Nanobody substitutions against a Bacteroidota GNAT family N-acetyltransferase

The target is a GNAT family N-acetyltransferase from Bacteroidota.

Target sequence: MAEVKFQHDGEEPAAFNLFDEDKKIGEMIVEILGGDLKVYHTEVDEDQEGKGYAKLLLDAMSNYARSNQLKVIPLCTYVATQFKRHPDEYQDIWNKEVKPEF

Starting nanobody, numbered sequentially along the chain: QVKLQESGGGLVQPGESLTLSCAVSVRISEPYVLGWYRQAPGKQREMVASILRGGYTDYLDSVKGRFTVSRDNTKNTVKLQMNSLKPEDTAIYYCNALAEDDGRIRYYWGQGTQVTVSS

Modelled complex:
Amino acid sequence: MAEVKFQHDGEEPAAFNLFDEDKKIGEMIVEILGGDLKVYHTEVDEDQEGKGYAKLLLDAMSNYARSNQLKVIPLCTYVATQFKRHPDEYQDIWNKEVKPEF
Amino acid sequence: QVKLQESGGGLVQPGESLTLSCAVSVRISEPYVLGWYRQAPGKQREMVASILRGGYTDYLDSVKGRFTVSRDNTKNTVKLQMNSLKPEDTAIYYCNALAEDDGRIRYYWGQGTQVTVSS
């Protein structure tokens, strides 16, 4: 059963880490500054792709942002695409002031 | 391995200016974030200024309007222009990057450069 844990200890970048039991199989690298949550990178291990695991990372991050009254700056392709495809779902947390360069 | 080397620190009077530079060992466009942190004695390290890969900048509220972060692609450096310096700006200033190396995304830190603003 896959589980997402948010980890930020100050030495490593803050991340939502996806585990299948005790094996890390994905990550979403973030930075929280002021009222913003910047998402820099989303990755799921190659042998785990196509199983909806990236959505678990997106959901965990989105729930965290809502719970902490943060606005999300999507600086990675996955999250930016999901926000554009589903604006009704994410407009409450989407900071559109900073546009990604892709 | 990303390596960062600061220069430009020193002792100045209140109201004076300093420019910090940070030499970056990878192409300046590769890190997700480049920026500057500072740490005064007995205090936690705090973000002063950052510049995202796309060029957007963030600043600590107390330095907005006085400090400017920029990239110099020709010299492959990130700079911090510090104007109207105050005694409260006294700290060790660290260049910082969030970057990928060997498939891992990590923070990288310089050695630090001392900025002292006399009271």

All structures and effects on binding described here are computed predictions, not measurements.

Mutant 1. The D58M, I105A mutant's predicted binding falls far below that of its parent, the starting nanobody. In the binder's CDR2, Asp58 forms a salt bridge with target Lys38, which uncharged methionine exchanges for packing on target Leu75. In CDR3, Ile105 rests on target Ile29 and His41, whereas alanine reaches only Ile29. The binder shifts, and its Tyr32 leaves target Tyr40 for Glu27 and Ile29.

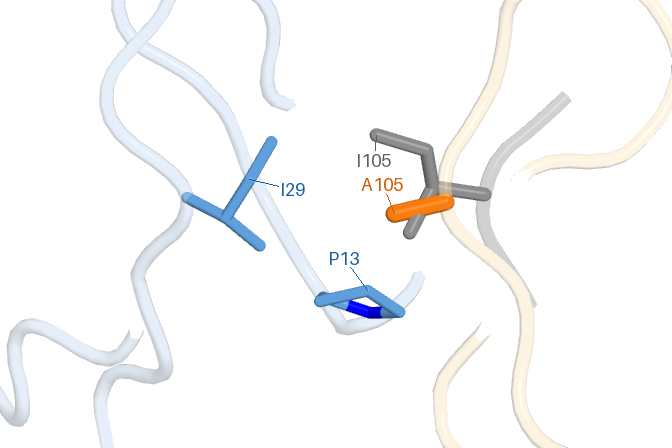
I105A near target Pro13 and Ile29, with the parent laid onto the new pose and, as in all close-ups, the old side chain gray, the new one orange and target residues blue. In every panel, a dashed line is a polar contact in that particular model; the text counts only contacts that most of the models share.

Mutant 2. With L52W, R53Y, Y56Q and L98V, the binder is predicted to hold the target far less firmly. In the parent, CDR2 Leu52 lies against target Tyr40 and Leu75, Arg53 grazes Glu101, Tyr56 meets Val98, and CDR3 Leu98 contacts target Pro13 and Tyr40. The mutant has no reliable pose, so crowding by tryptophan and lost packing at 56 and 98 are only possible explanations.

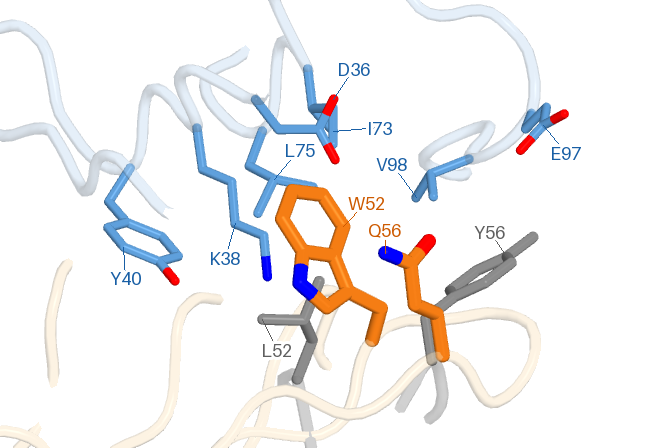
L52W and Y56Q among target Lys38, Tyr40, Leu75 and Val98.

Mutant 3. In silico, V33L with R106V should lower affinity sharply. The binder's CDR1 Val33 sits on target Tyr40, while CDR3 Arg106 only brushes target Glu12 and Pro13. No dependable complex emerges. Leucine may be too long for the space beside the target's ring, although removing a positive charge near Glu12 could also matter.

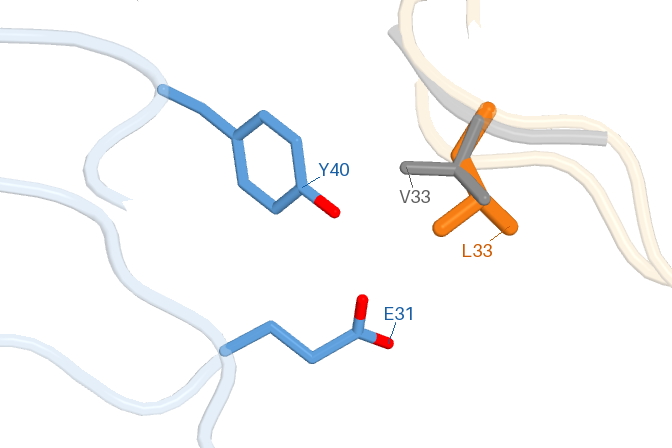
V33L laid onto the parent's pose, beside target Glu31 and Tyr40.

Mutant 4. For Y32F, Y56W, D58V and L98V, the predicted outcome is a loss of affinity. The binder shifts: its Phe32 meets target His41 instead of Tyr40, and Trp56 meets Phe102 instead of Val98. Binder Val58 gives up the salt bridge to lie against target Leu75, Val98, Lys99 and Pro100, and the shortened residue 98 keeps Tyr40 but loses Pro13. Binder Leu52 also leaves Tyr40, suggesting that the new hydrophobic contacts compensate poorly for weaker coverage of this ring.

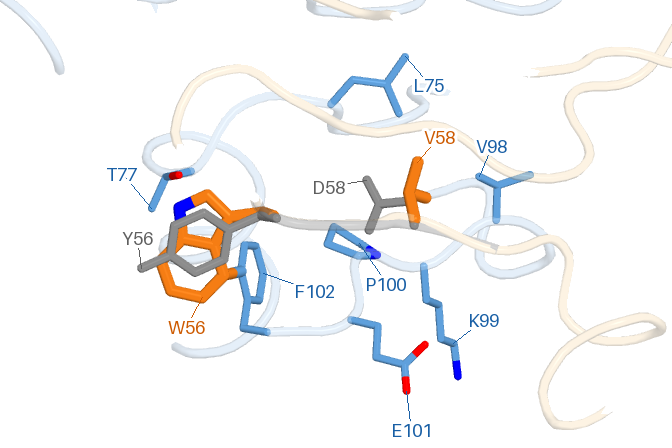
D58V and Y56W near target Leu75, Val98, Lys99 and Phe102, with the parent laid onto the new pose.

Mutant 5. Y32F with I105M yields a binder expected to grip less firmly than the parent. In a shifted pose, binder Phe32 again trades target Tyr40 for His41. Binder Met105 keeps target Ile29 and His41 and adds packing and a backbone hydrogen bond with Glu27. The shift also brings binder Glu100 close to target Glu43, where repulsion may offset those additions.

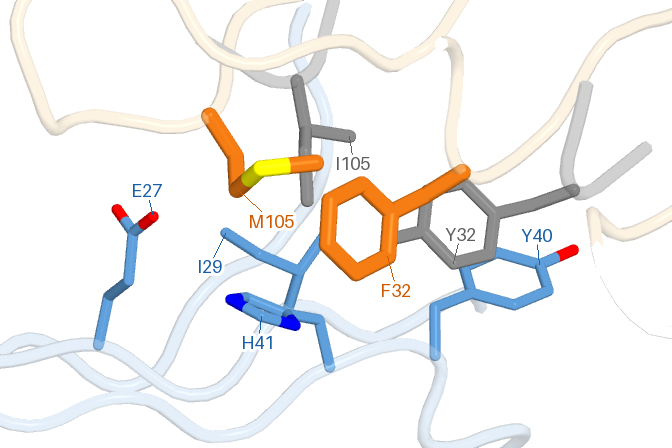
I105M and Y32F with target Glu27, Ile29, Tyr40 and His41.

Mutant 6. V33L with R104H is predicted to be a large regression from the parent. Binder Val33, on target Tyr40, is again lengthened, and CDR3 Arg104, at the fringe of target Glu12, becomes a mostly neutral histidine. The complex cannot be placed with confidence. Sharing this result with mutant 3 casts suspicion on Leu33, but both mutants also remove an arginine near Glu12.

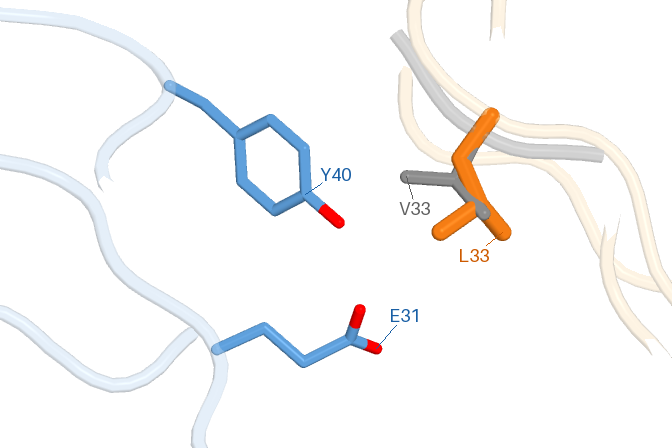
V33L superposed on the parent's pose, with target Glu31 and Tyr40.

Mutant 7. The L52Q, D58S mutant's modelled binding underperforms the parent's. Polar Gln52 in the binder keeps target Leu75 but loses Tyr40, and Ser58 replaces the salt bridge to target Lys38 with a hydrogen bond. Binder Tyr56 gains packing on target Lys38 and Ile73, while Tyr32 comes off Tyr40. Exposure of that ring is a plausible cost, though the substitutions cannot be separated.

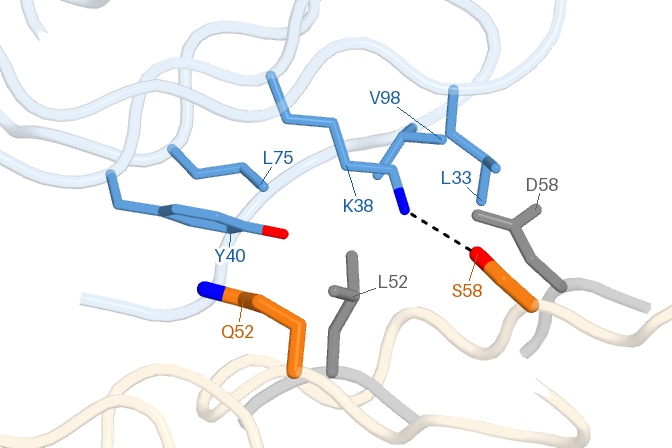
L52Q and D58S with target Leu33, Lys38, Tyr40 and Leu75.

Mutant 8. With Y56F and I105E, the binder is expected to hold the target much more weakly. Binder Tyr56, which lies on target Val98, loses its hydroxyl, and a carboxylate replaces the hydrocarbon that Ile105 presents to target Ile29 and His41. No trustworthy pose results. Glutamate probably suits this site poorly, with nonpolar Ile29 and acidic Glu27 nearby.

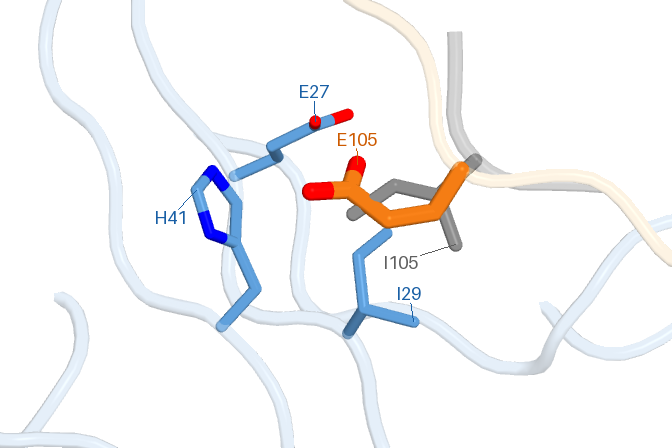
I105E laid onto the parent's pose, near target Glu27, Ile29 and His41.

Mutant 9. In silico, Y32L, V33W, Y56Q and R106I should greatly reduce affinity. Binder Tyr32 and Val33 both contact target Tyr40 in the parent, and here one loses its ring while the other becomes much bulkier. The binder also gives up its aromatic contact with target Val98 and its arginine near Glu12. The pose is unresolved, but the outcome is consistent with limited room at binder position 33.

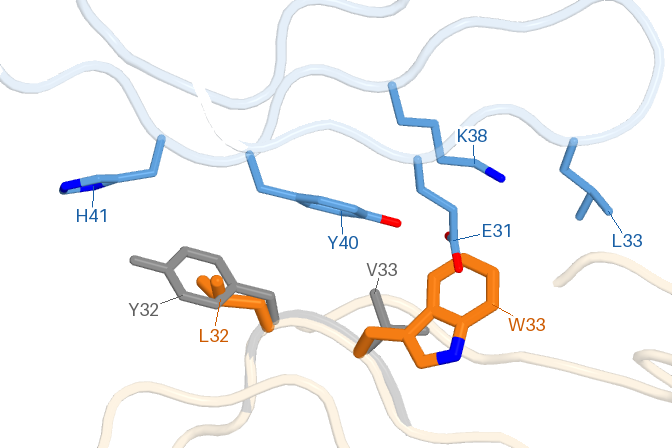
V33W and Y32L laid onto the parent's pose, near target Glu31, Tyr40 and His41.

Mutant 10. For V33I, L98N, I105V and Y107R, the prediction is a large loss of affinity. Binder residue 33 grows beside target Tyr40, and residue 105 shrinks beside Ile29 and His41. Binder Leu98 and Tyr107, which both cover target Pro13, become polar and charged respectively. No credible pose remains, and the disruption of so much nonpolar packing is a likely cause.

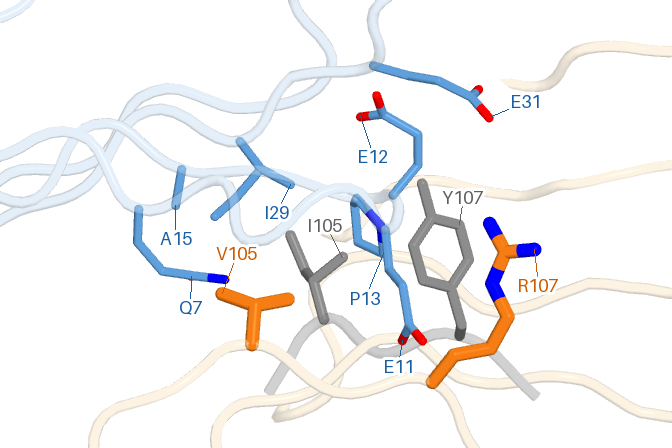
Y107R and I105V near target Glu12, Pro13, Ile29 and Glu31.

Mutant 11. L34M with G54A yields a binder predicted to grip more firmly, and it becomes the parent. Binder residue 34, in CDR1, has no lasting target contact before or after. In CDR2, Gly54 scarcely reaches target Glu101, whereas the alanine methyl packs against this loop residue. That may explain the gain, despite binder Tyr107 losing target Glu12, but an indirect effect of Met34 remains possible.

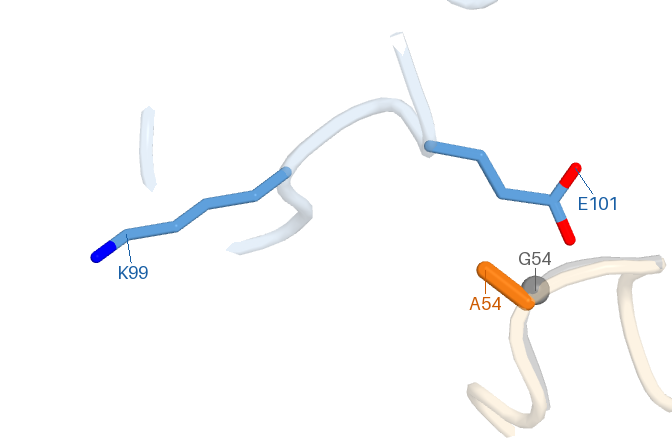
G54A beside target Lys99 and Glu101.

Mutant 12. R53K with D58I is predicted to be a steep step down from the new parent. Binder residue 53 keeps its positive charge near target Glu101, but Ile58 can offer target Lys38 neither a salt bridge nor a side-chain hydrogen bond. There is no reliable pose to inspect. Together with Met58 and Val58, this suggests that a purely nonpolar side chain is a poor match here.

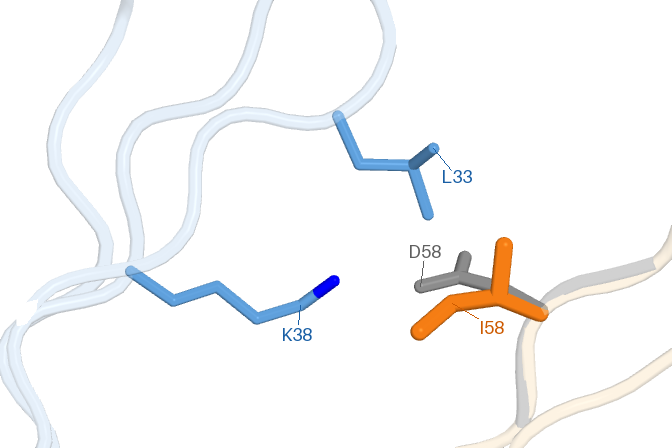
D58I laid onto the parent's pose, beside target Leu33 and Lys38.

Mutant 13. The Y32I, A54S, I105S, R106K mutant's predicted binding is weaker than the parent's. In this parent, binder Tyr32 packs on target Tyr40 and His41 and hydrogen-bonds to His41; isoleucine retains only the packing. Binder Ser54 largely loses target Glu101, and Ser105 keeps Ile29 but exchanges His41 for hydrogen bonding to Glu27. Binder Lys106 remains marginal, and Tyr56 loses its hydrogen bond to the target's Lys99 backbone. The new polar contacts apparently do not cover these losses.

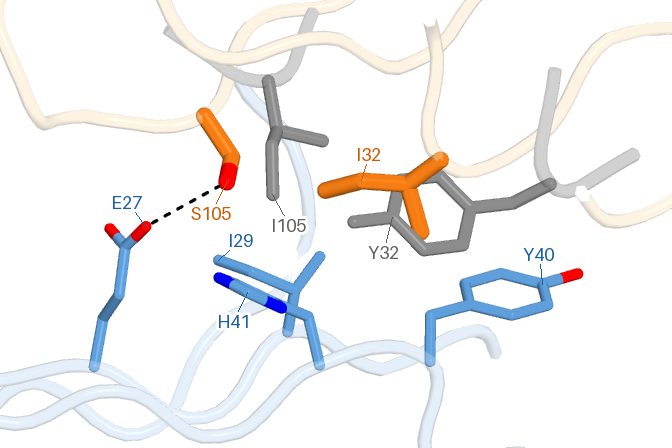
I105S and Y32I with target Glu27, Ile29, Tyr40 and His41.

Mutant 14. With Y56N and R106K, the binder holds the target less firmly in the prediction. Binder Asn56 still touches target Val98 but lacks tyrosine's hydrogen bond to the Lys99 backbone. Binder Lys106, like arginine, only skims target Glu12 and Pro13. The likelier cause is therefore the shorter reach at position 56.

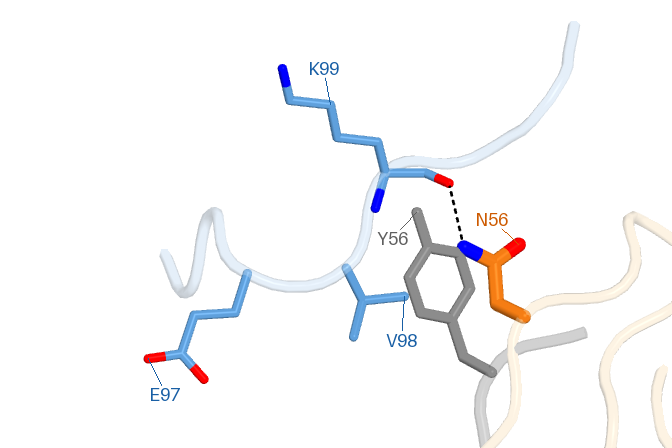
Y56N beside target Glu97, Val98 and Lys99.

Mutant 15. In silico, V33A, A54T, D58T and A99M should raise affinity, and all are carried forward. Binder Ala33 keeps target Tyr40, Thr54 keeps Glu101, and CDR3 Met99 makes no persistent contact. Binder Thr58 replaces the salt bridge with a hydrogen bond to target Lys38 and also packs on Leu33, a dual role suited to its hydroxyl and methyl. Elsewhere, binder Arg53 gains a salt bridge with target Glu101, Met47 reaches Glu31, and Tyr56 bonds to Asp36 instead of Lys99, while Tyr32 loses His41. No single substitution can be credited, but the Lys38 salt bridge appears dispensable.

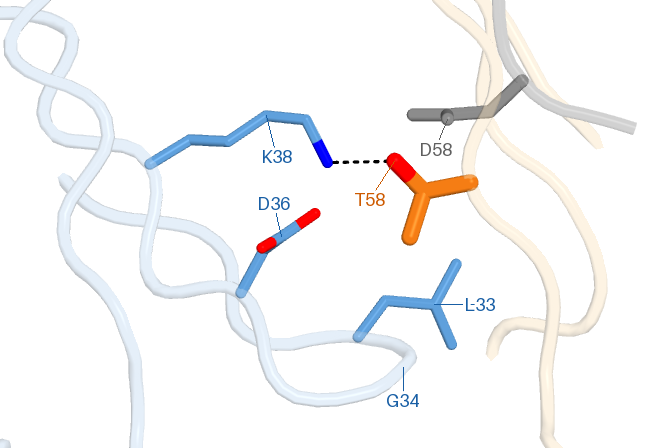
D58T with target Leu33, Gly34, Asp36 and Lys38.

Mutant 16. For P31A and D101G, the predicted outcome is a gain of affinity, giving a new parent. Neither binder position, in CDR1 and CDR3 respectively, contacts the target steadily before or after, so direct contacts do not explain the result. Elsewhere, binder Tyr56 gains a hydrogen bond to target Glu97, Thr58 bonds to Asp36, and Arg104 forms a salt bridge with Glu12. Freer loops, or less negative charge facing an acidic target, may help.

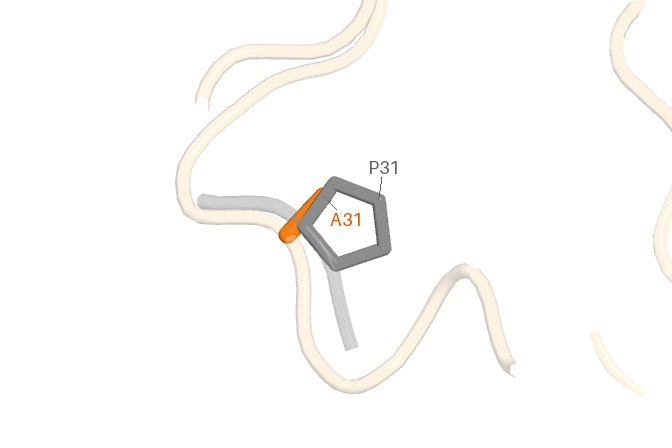
P31A, with no target residue close enough to be drawn.

Mutant 17. L52R with Y56F yields a binder expected to grip far less firmly than the parent. Binder Leu52 now nestles among target Lys38, Tyr40, Leu75 and Val98, where arginine would put a positive charge beside a lysine in largely nonpolar surroundings. Binder Phe56 cannot make tyrosine's hydrogen bonds to target Asp36 and Glu97. Either change could account for the absence of a dependable pose.

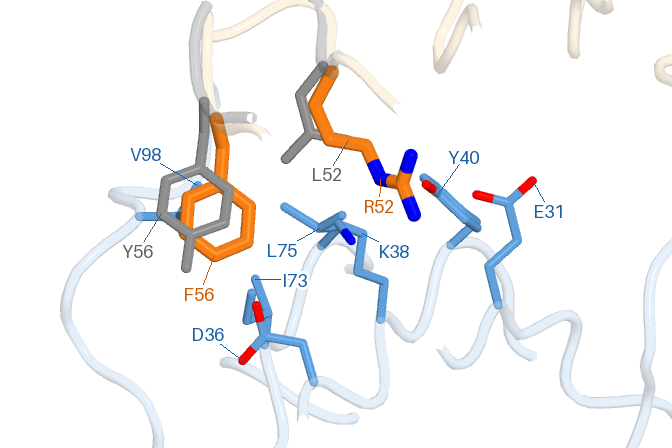
Y56F and L52R laid onto the parent's pose, among target Asp36, Lys38, Tyr40, Leu75 and Val98.

The best design is mutant 16, which carries P31A, V33A, L34M, G54T, D58T, A99M and D101G. Its predicted binding is far better than the starting nanobody's, and its interface is modelled with confidence.

Final sequence: QVKLQESGGGLVQPGESLTLSCAVSVRISEAYAMGWYRQAPGKQREMVASILRTGYTTYLDSVKGRFTVSRDNTKNTVKLQMNSLKPEDTAIYYCNALMEGDGRIRYYWGQGTQVTVSS

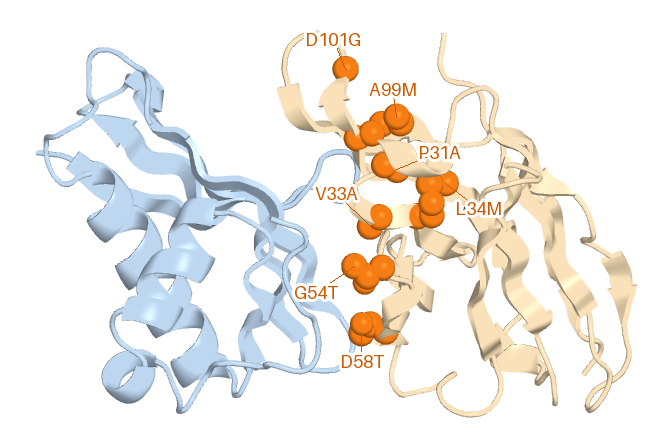
The whole final complex, with the target pale blue, the binder pale orange and side chains that differ from the start as orange spheres.

The predictions favor a binder that covers the target's strand residue Tyr40 with Tyr32, a small residue at 33, Leu52 and Leu98. Binder position 56 favors tyrosine, whose ring packs on target Lys38, Ile73, Glu97 and Val98 while it hydrogen-bonds to Asp36 and Glu97. Threonine suits binder position 58, combining packing on target Leu33 with hydrogen bonds to Asp36 and Lys38, and framework Met47 and Leu60 also cover Leu33. Target Glu101 is best met by Arg53 and a small, methyl-bearing residue at 54. In the binder's CDR3, the favored arrangement puts Arg104 at target Glu12, Ile105 on His41, and Tyr107 on Pro13 with a hydrogen bond to Glu31, while framework Trp109 bonds to the target's Glu11 backbone.

The predictions disfavor anything larger than valine at binder position 33, purely nonpolar residues at 58, and replacement of Tyr32, Leu52, Tyr56, Leu98 or Ile105. New contacts do not appear to pay when they come with a shifted pose that uncovers target Tyr40. Because every mutant combines substitutions, each of these preferences remains an inference.